# Side-chain replacements in a minibinder against a bacterial polymer-forming cytoskeletal protein

The target is a bacterial polymer-forming cytoskeletal protein.

Target sequence: MIDGTYKIQMDSPVGAKEGTAVLITSGEKLTGSLTAMGVQIDIENGKVTDNSFTFGGKLESFVGPVIFAVGGSVEGDTIQGIAHIANRDFVFTGTRE

Starting binder sequence: PNLDVDLDKGTMSKEEAIKFLKFMIENPAKDVKRYFKENEKKFKREGRELAQDPEQLDILIILGLAAKAIDDKEALRTILEDVEQ

A model of the two together, with the target as the first chain:
């Protein structure tokens, strides 16, 4: 079951980053949001197959968009995967709250 | 309002990101939006350089979160506190 709120940790070349993910499934579709530093970002084009998921998103900014694409899976109360952000890949893990 | 940050060098320091955040907090959102619109080409040029440097990814993310929070002074302060740590 993928639905839930997860506390996420992601290692980056400039240090560990933390956030929250709210994942909501409906059939093969995934919706929800990410929150980082108190700012909520909606996920887009989410898809679910078994315990695996993908989604994307865009964070508009004054210096251009930051585009991300995420793929991962849920096993019990744990979530893990890879986030592709601005041409870089980052491994993330987390736990269901 | 005048934002004293050099947008011609292709990098942005943590201190310059702090200047962006303070500027956004200390001025009405409408004035901030006008400033960034008036300098849009300069900011987009700087962004392309930042996006190519992996050590600038945190700065790029911070600027994106700040832009998302442009109408939310409390969220901007939360971002500033995190950056200043």
């Amino acid at each position: 079951m993928i639905d839930g709120t997860y506390k996420i940790q992601m290692d980056s070349p400039v240090g560990a980053k933390e956030g929250t993910a709210v994942l909501i499934t409906s059939g093969e579709k995934l919706t929800g949001s990410l929150t980082a530093m108190g700012v909520q970002i909606d996920i887009e084009n989410g898809k679910v197959t078994d315990n695996s998921f993908t989604f994307g998103g865009k964070l508009e900014s004054f210096v251009g968009p930051v585009i991300f694409a995420v793929g991962g899976s849920v096993e019990g109360d744990t979530i893990q995967g890879i986030a592709h952000i601005a041409n870089r890949d980052f491994v993330f893990t987390g736990t269901r709250e | 309002p005048n934002l004293d940050v050099d947008l011609d060098k292709g990098t942005m320091s943590k201190e310059e990101a702090i200047k962006f955040l303070k500027f956004m907090i200390e001025n009405p959102a409408k004035d901030v939006k006008r400033y960034f619109k008036e300098n849009e080409k300069k900011f987009k040029r700087e962004g392309r350089e930042l996006a190519q440097d992996p050590e600038q990814l945190d700065i790029l993310i911070i600027l994106g979160l700040a832009a998302k929070a442009i109408d939310d002074k409390e969220a901007l302060r939360t971002i500033l506190e995190d950056v200043e740590q």

All structures and binding outcomes here are computed predictions, and none has been checked by experiment.

## F43W

F43W, in binder helix 2, comes out far behind the starting design in the prediction. F43 rests against target loop residues F62 and V63, whereas the variant cannot be placed reliably on the target. The larger indole may not fit beside this loop.

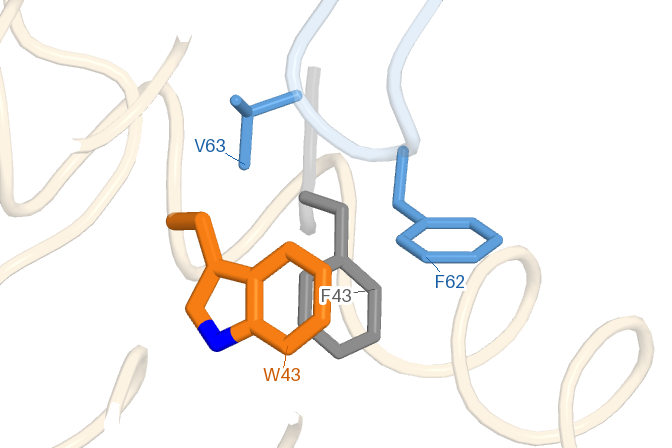
F43W overlaid on the earlier pose, with the old side chain gray, the new one orange and target F62 and V63 blue. These views use one predicted model apiece and draw its polar contacts as dashes; the discussion ignores those that don't recur across predictions.

## D82M

D82M, in helix 4, is predicted to weaken binding sharply. The aspartate lies against target M37, and with methionine no dependable binding arrangement emerges. Despite its hydrophobic neighbor, this position may need a polar side chain.

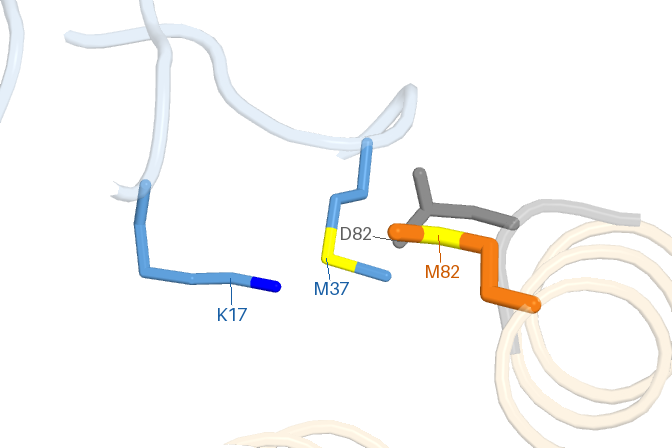
D82M with target K17 and M37.

## F36W/K44Y

The helix 2 pair F36W/K44Y leaves predicted binding about the same. W36 keeps the contact with target F62 and adds a hydrogen bond to its backbone. K44 only grazes target F62 and V63, while Y44 settles against target G64. These additions bring no net benefit, and the starting design remains the current lead.

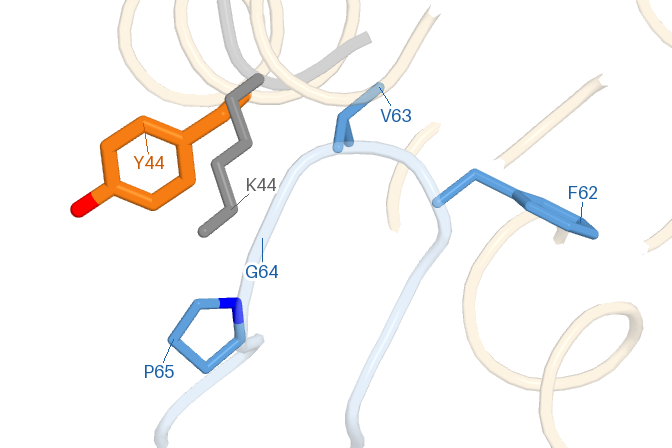
K44Y beside target F62, V63, G64 and P65.

## I70L/D82S

I70L/D82S comes out level with the current lead in the prediction. Binder position 70, in a loop, has no lasting target contact with either side chain. S82 touches target M37 as the aspartate does, which suggests that a negative charge is dispensable there.

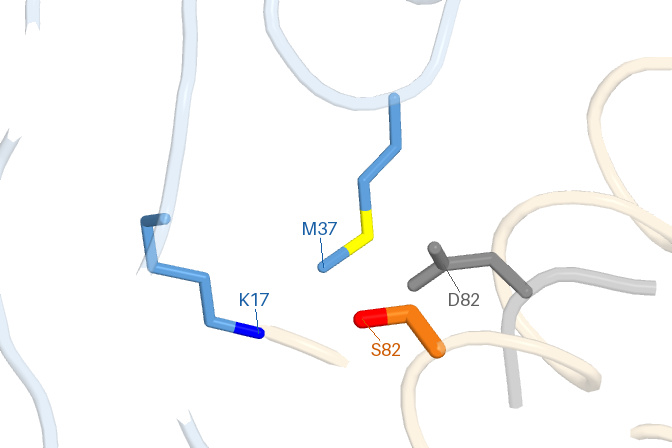
D82S near target K17 and M37.

## I79Y

The predicted effect of I79Y, in helix 4, is negative. Isoleucine sits against the hydrophobic side chains of target M37 and V39, but the tyrosine variant has no trustworthy placement. A long aromatic side chain with a polar tip may suit this patch poorly.

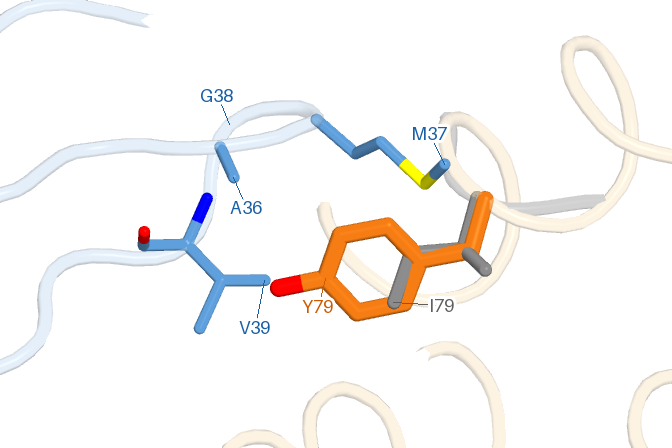
I79Y overlaid on the earlier pose, with target A36, M37, G38 and V39.

## K68H/D82E

Predicted binding is essentially unchanged by K68H/D82E. In helix 3, H68 retains the lysine's contacts with target V39 and L59 and adds a hydrogen bond to the backbone of target Q40. E82 stays on target M37. The pair is not carried forward.

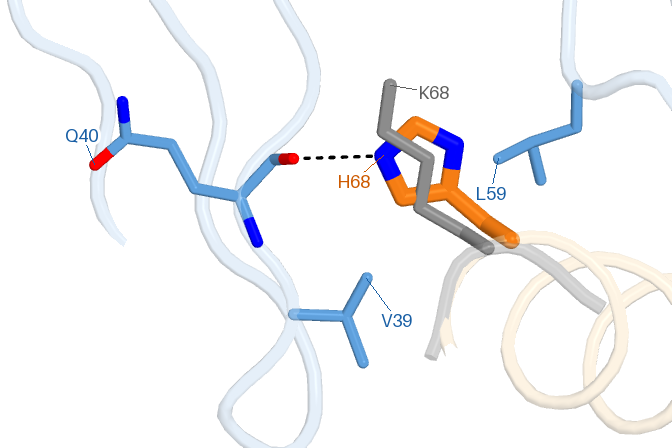
K68H with target V39, Q40 and L59.

## A67G/D82E

A67G/D82E comes out ahead in the prediction and becomes the current lead. A67, in helix 3, presses on target S61 and F62, whereas glycine only brushes target residues 60 to 62. E82 keeps the contact with target M37, and binder K44 now meets target G64.

Removing the methyl group may let the target loop settle more comfortably. D82E also appears in the preceding neutral pair, which points toward A67G, but neither replacement is tested alone.

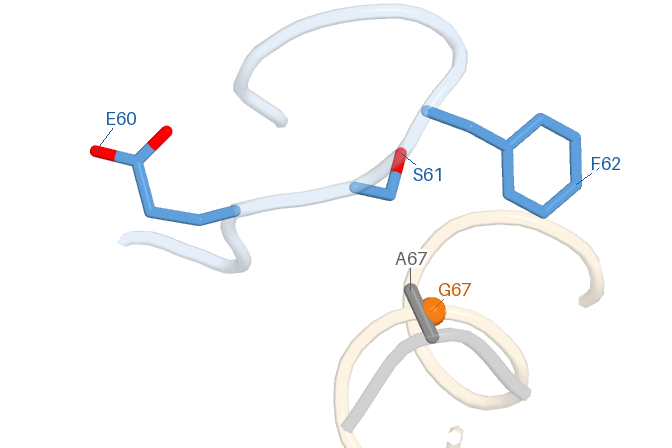
A67G facing target E60, S61 and F62.

## L57I

L57I, in helix 3, is predicted to strengthen binding. In the current lead, leucine contacts target R88 and F90; isoleucine keeps both and also reaches target I85 and A86. Binder Q52 gains a backbone hydrogen bond to target N87, and binder I61 meets target F90. Branching closer to the backbone seems to fit this surface better, and L57I joins the current lead.

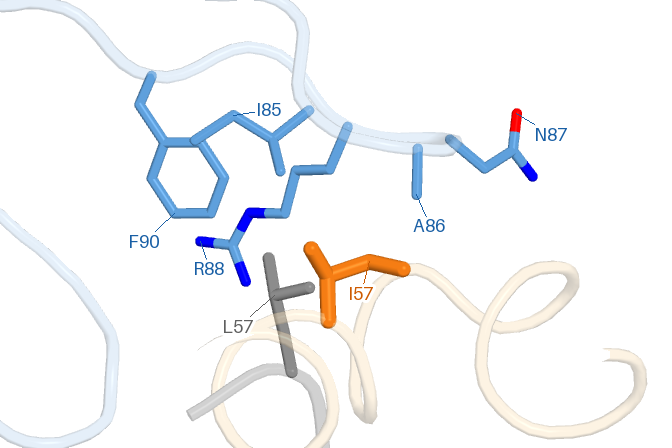
L57I among target I85, A86, N87, R88 and F90.

## F36I/D58F

With F36I/D58F, the prediction shows no appreciable change. I36 still contacts target F62. In helix 3, D58 lies against target P13 and V14, while F58 covers target V14, K17 and M37. Binder F20 gains contact with target F62, but binder I61 leaves target F90. Gains and losses may cancel, and neither replacement is kept.

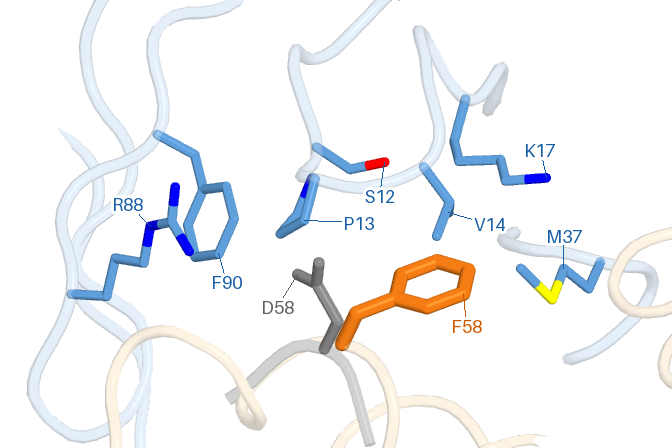
D58F with surrounding target residues including P13, V14, K17 and M37.

## D58E

The D58E variant is predicted to bind about as tightly as the current lead. The longer glutamate keeps target P13 and V14, reaches target F90 and forms a salt bridge with target R88. It also hydrogen bonds to target S12 and the V14 backbone. The contacts do not explain the lack of gain, although ordering and desolvating a flexible charged side chain generally has a cost. D58 stays.

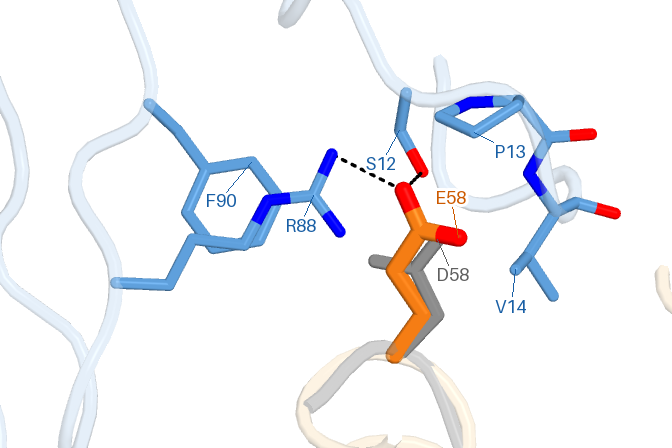
D58E with target S12, P13, V14, R88 and F90.

## L60I/K68R

L60I/K68R, both in helix 3, falls behind in the prediction. I60 touches target V66 as leucine does. R68 keeps target V39 and L59, loses I41 and hydrogen bonds to the Q40 backbone.

Binder F20 and F43 gain contacts on the target's F62 and V63, respectively, but the two neighboring interactions that arrive with L57I, from binder Q52 and I61, disappear. A small shift of the binder could be responsible, caused by either replacement.

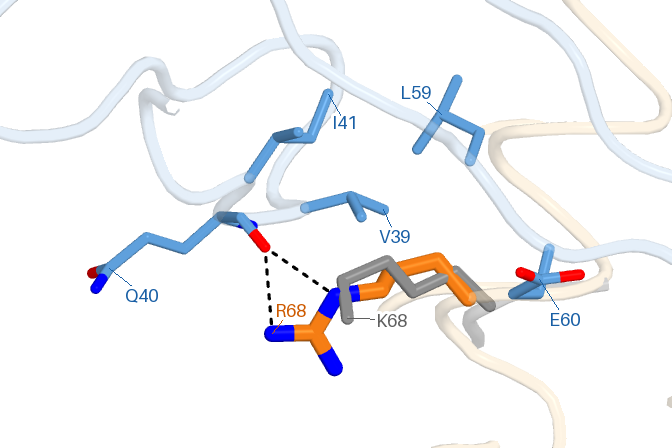
K68R alongside target V39, Q40, I41, L59 and E60.

## F43D

F43D is predicted to bind far more weakly. Phenylalanine contacts target F62, while aspartate holds no stable contact with the target. Binder M24 also loses target F62, and the backbone hydrogen bonds from binder Q52 and P54 to target N87 and R88 vanish. New contacts from binder L7, F20 and P54 do not compensate. Together with F43W, this suggests that position 43 needs both hydrophobicity and a particular size.

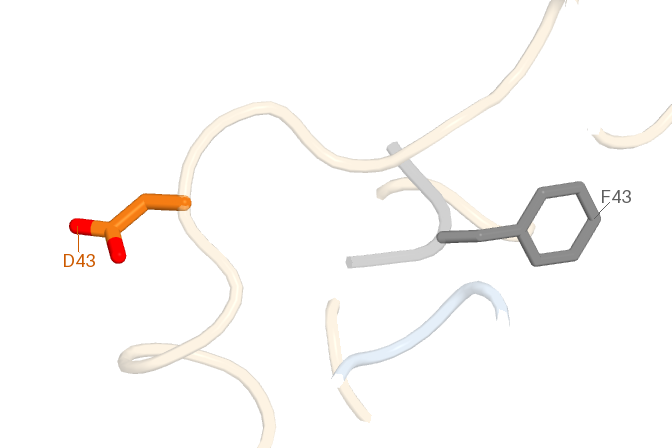
F43D with the earlier binder overlaid on the new pose and no target residue near enough to draw.

## L63T/K68Y

The helix 3 pair L63T/K68Y has a negative predicted effect. Both positions keep their partners: target F62 and V63 for T63, and target V39, I41 and L59 for Y68. Farther away, binder Q52 and P54 lose their backbone hydrogen bonds and binder I57 leaves target R88. These losses may outweigh new contacts from binder F20, F43 and D58, but cannot be assigned to one replacement.

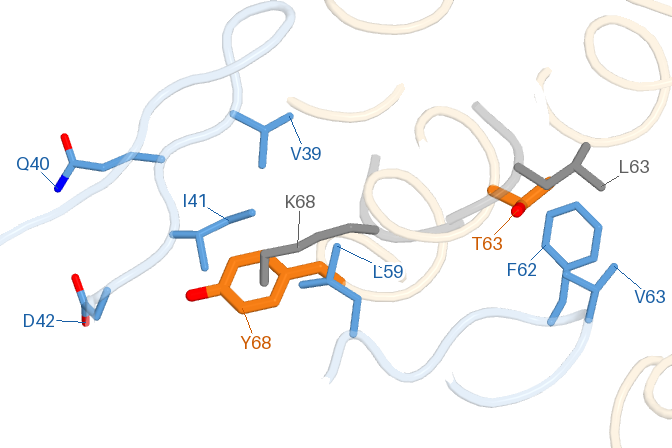
L63T and K68Y with target residues including V39, I41, L59, F62 and V63.

## M24Q/D58R

M24Q/D58R is predicted to weaken binding. M24, in helix 1, lies against target F62, which the polar glutamine hardly reaches. R58 keeps target P13 and V14. Binder F20 gains target F62, while binder P54 loses its hydrogen bond to target R88 and binder I61 leaves target F90. Losing the methionine contact and placing a positive charge near target R88 are both plausible causes.

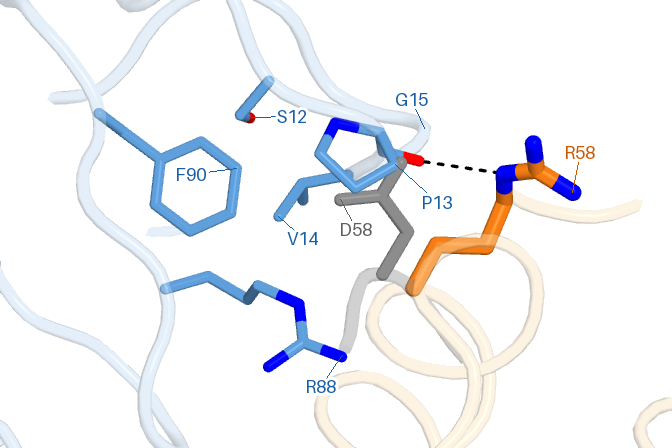
D58R near target S12, P13, V14, G15, R88 and F90.

## F36H

F36H comes out behind the current lead in the prediction. Histidine maintains contact with target F62 and hydrogen bonds to its backbone. Binder F20, V32 and I70 also reach that residue, but binder L63 loses it and binder L65 leaves target A36. Since tryptophan and isoleucine are tolerated in paired variants, hydrophobicity probably matters more at position 36 than the hydrogen bond.

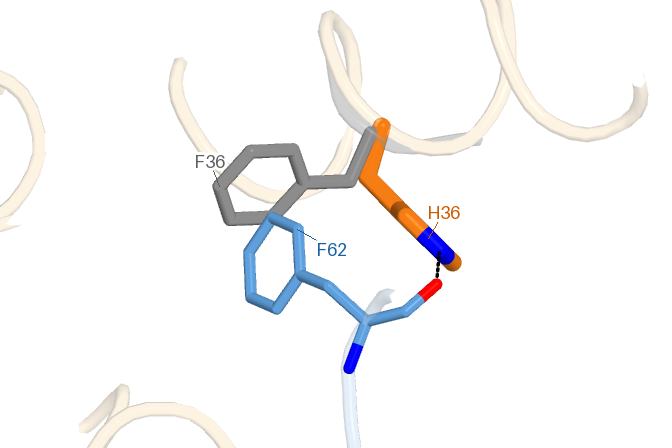
F36H next to target F62.

## L60F/L65R

The predicted effect of L60F/L65R, in helix 3, is strongly negative. L60 rests on target V66, and L65 spans target A36, M37, V39 and L59; the variant yields no reliable complex. Burying arginine in that hydrophobic patch is likely costly, though crowding by F60 could also contribute.

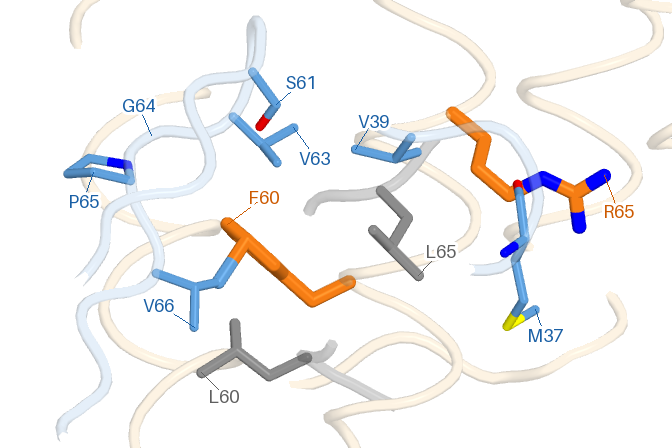
L60F and L65R with target residues including M37, V39, V63 and V66.

## F20V

F20V, in helix 1, is predicted to bind much more tightly and becomes the current lead. F20 has no persistent target contact in the preceding lead, yet the smaller valine sits against target F62. Binder I57 adds target N87, and binder L63 gains a backbone hydrogen bond to target S61.

F20 reaches target F62 in several variants that do not improve, so that contact alone is an unlikely explanation. Reduced bulk may instead let the helices close more neatly around the target loop.

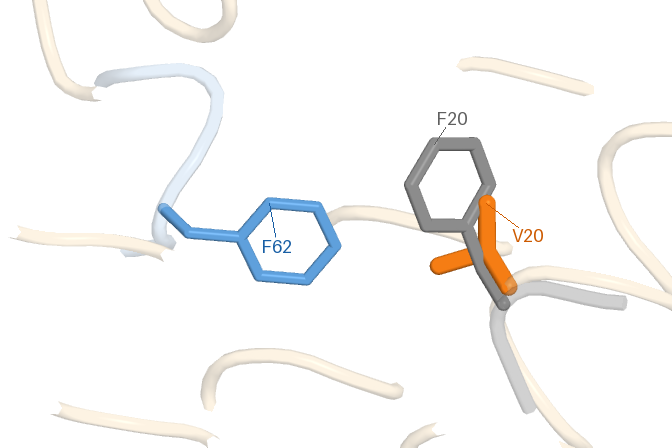
F20V beside target F62.

## L63G

L63G lands far behind the current lead in the prediction. Leucine contacts target F62 and V63 and makes a backbone hydrogen bond to target S61, whereas glycine only skims the loop. Binder K44 loses target G64, and binder Q52 and I57 lose target N87, despite new loop contacts from binder M12 and F43. Removing the side chain probably costs hydrophobic burial and may loosen helix 3.

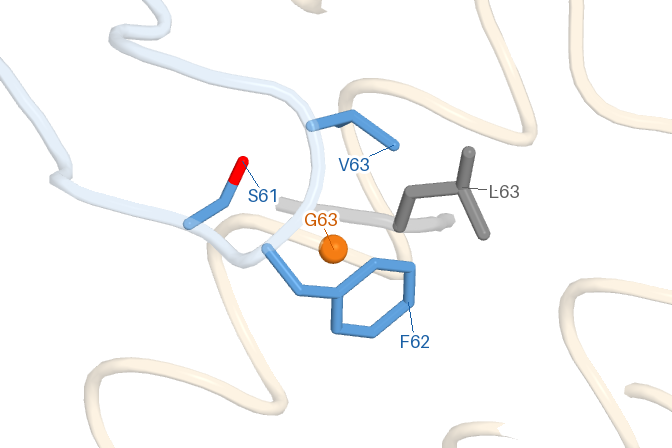
L63G with target S61, F62 and V63.

## Final design: F20V/L57I/A67G/D82E

The best design of the series carries F20V/L57I/A67G/D82E. It comes out far ahead of the start in the prediction, with a confidently modelled interface.

Final binder sequence: PNLDVDLDKGTMSKEEAIKVLKFMIENPAKDVKRYFKENEKKFKREGRELAQDPEQIDILIILGLAGKAIDDKEALRTILEEVEQ

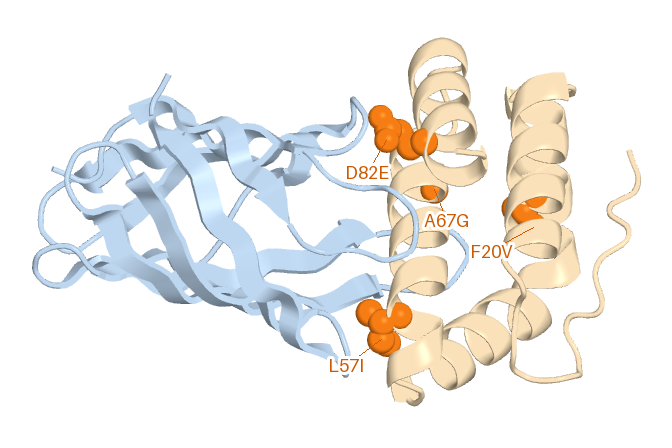
The final complex, with the target pale blue, the binder pale orange and side chains that differ from the start as orange spheres.

## What this target wants from a binder

The predictions favor a closely fitted hydrophobic pocket around target F62 and V63, built from binder V20, M24, F36, F43 and L63. Size matters: valine is much preferred to phenylalanine at 20, and phenylalanine to tryptophan at 43. Position 36 appears to accept other hydrophobic side chains. Glycine at 67 is favored together with E82.

They also favor aliphatic side chains on the flanking surfaces. Binder I57 and I61 cover target I85 and F90, with isoleucine preferred to leucine at 57. Binder L65 and I79 cover target M37 and V39, binder K68 lies along target V39 and L59, and binder L60 meets target V66. Either acidic residue serves at binder position 58, and polar residues suit 82.

The predictions disfavor aspartate at binder position 43, histidine at 36, glycine at 63, tyrosine at 79 and methionine at 82. Arginine at 65 and glutamine at 24 are suspect, though seen only in pairs. Added side-chain hydrogen bonds and a salt bridge bring no predicted gain in these variants, which favor instead a better fit between nonpolar surfaces.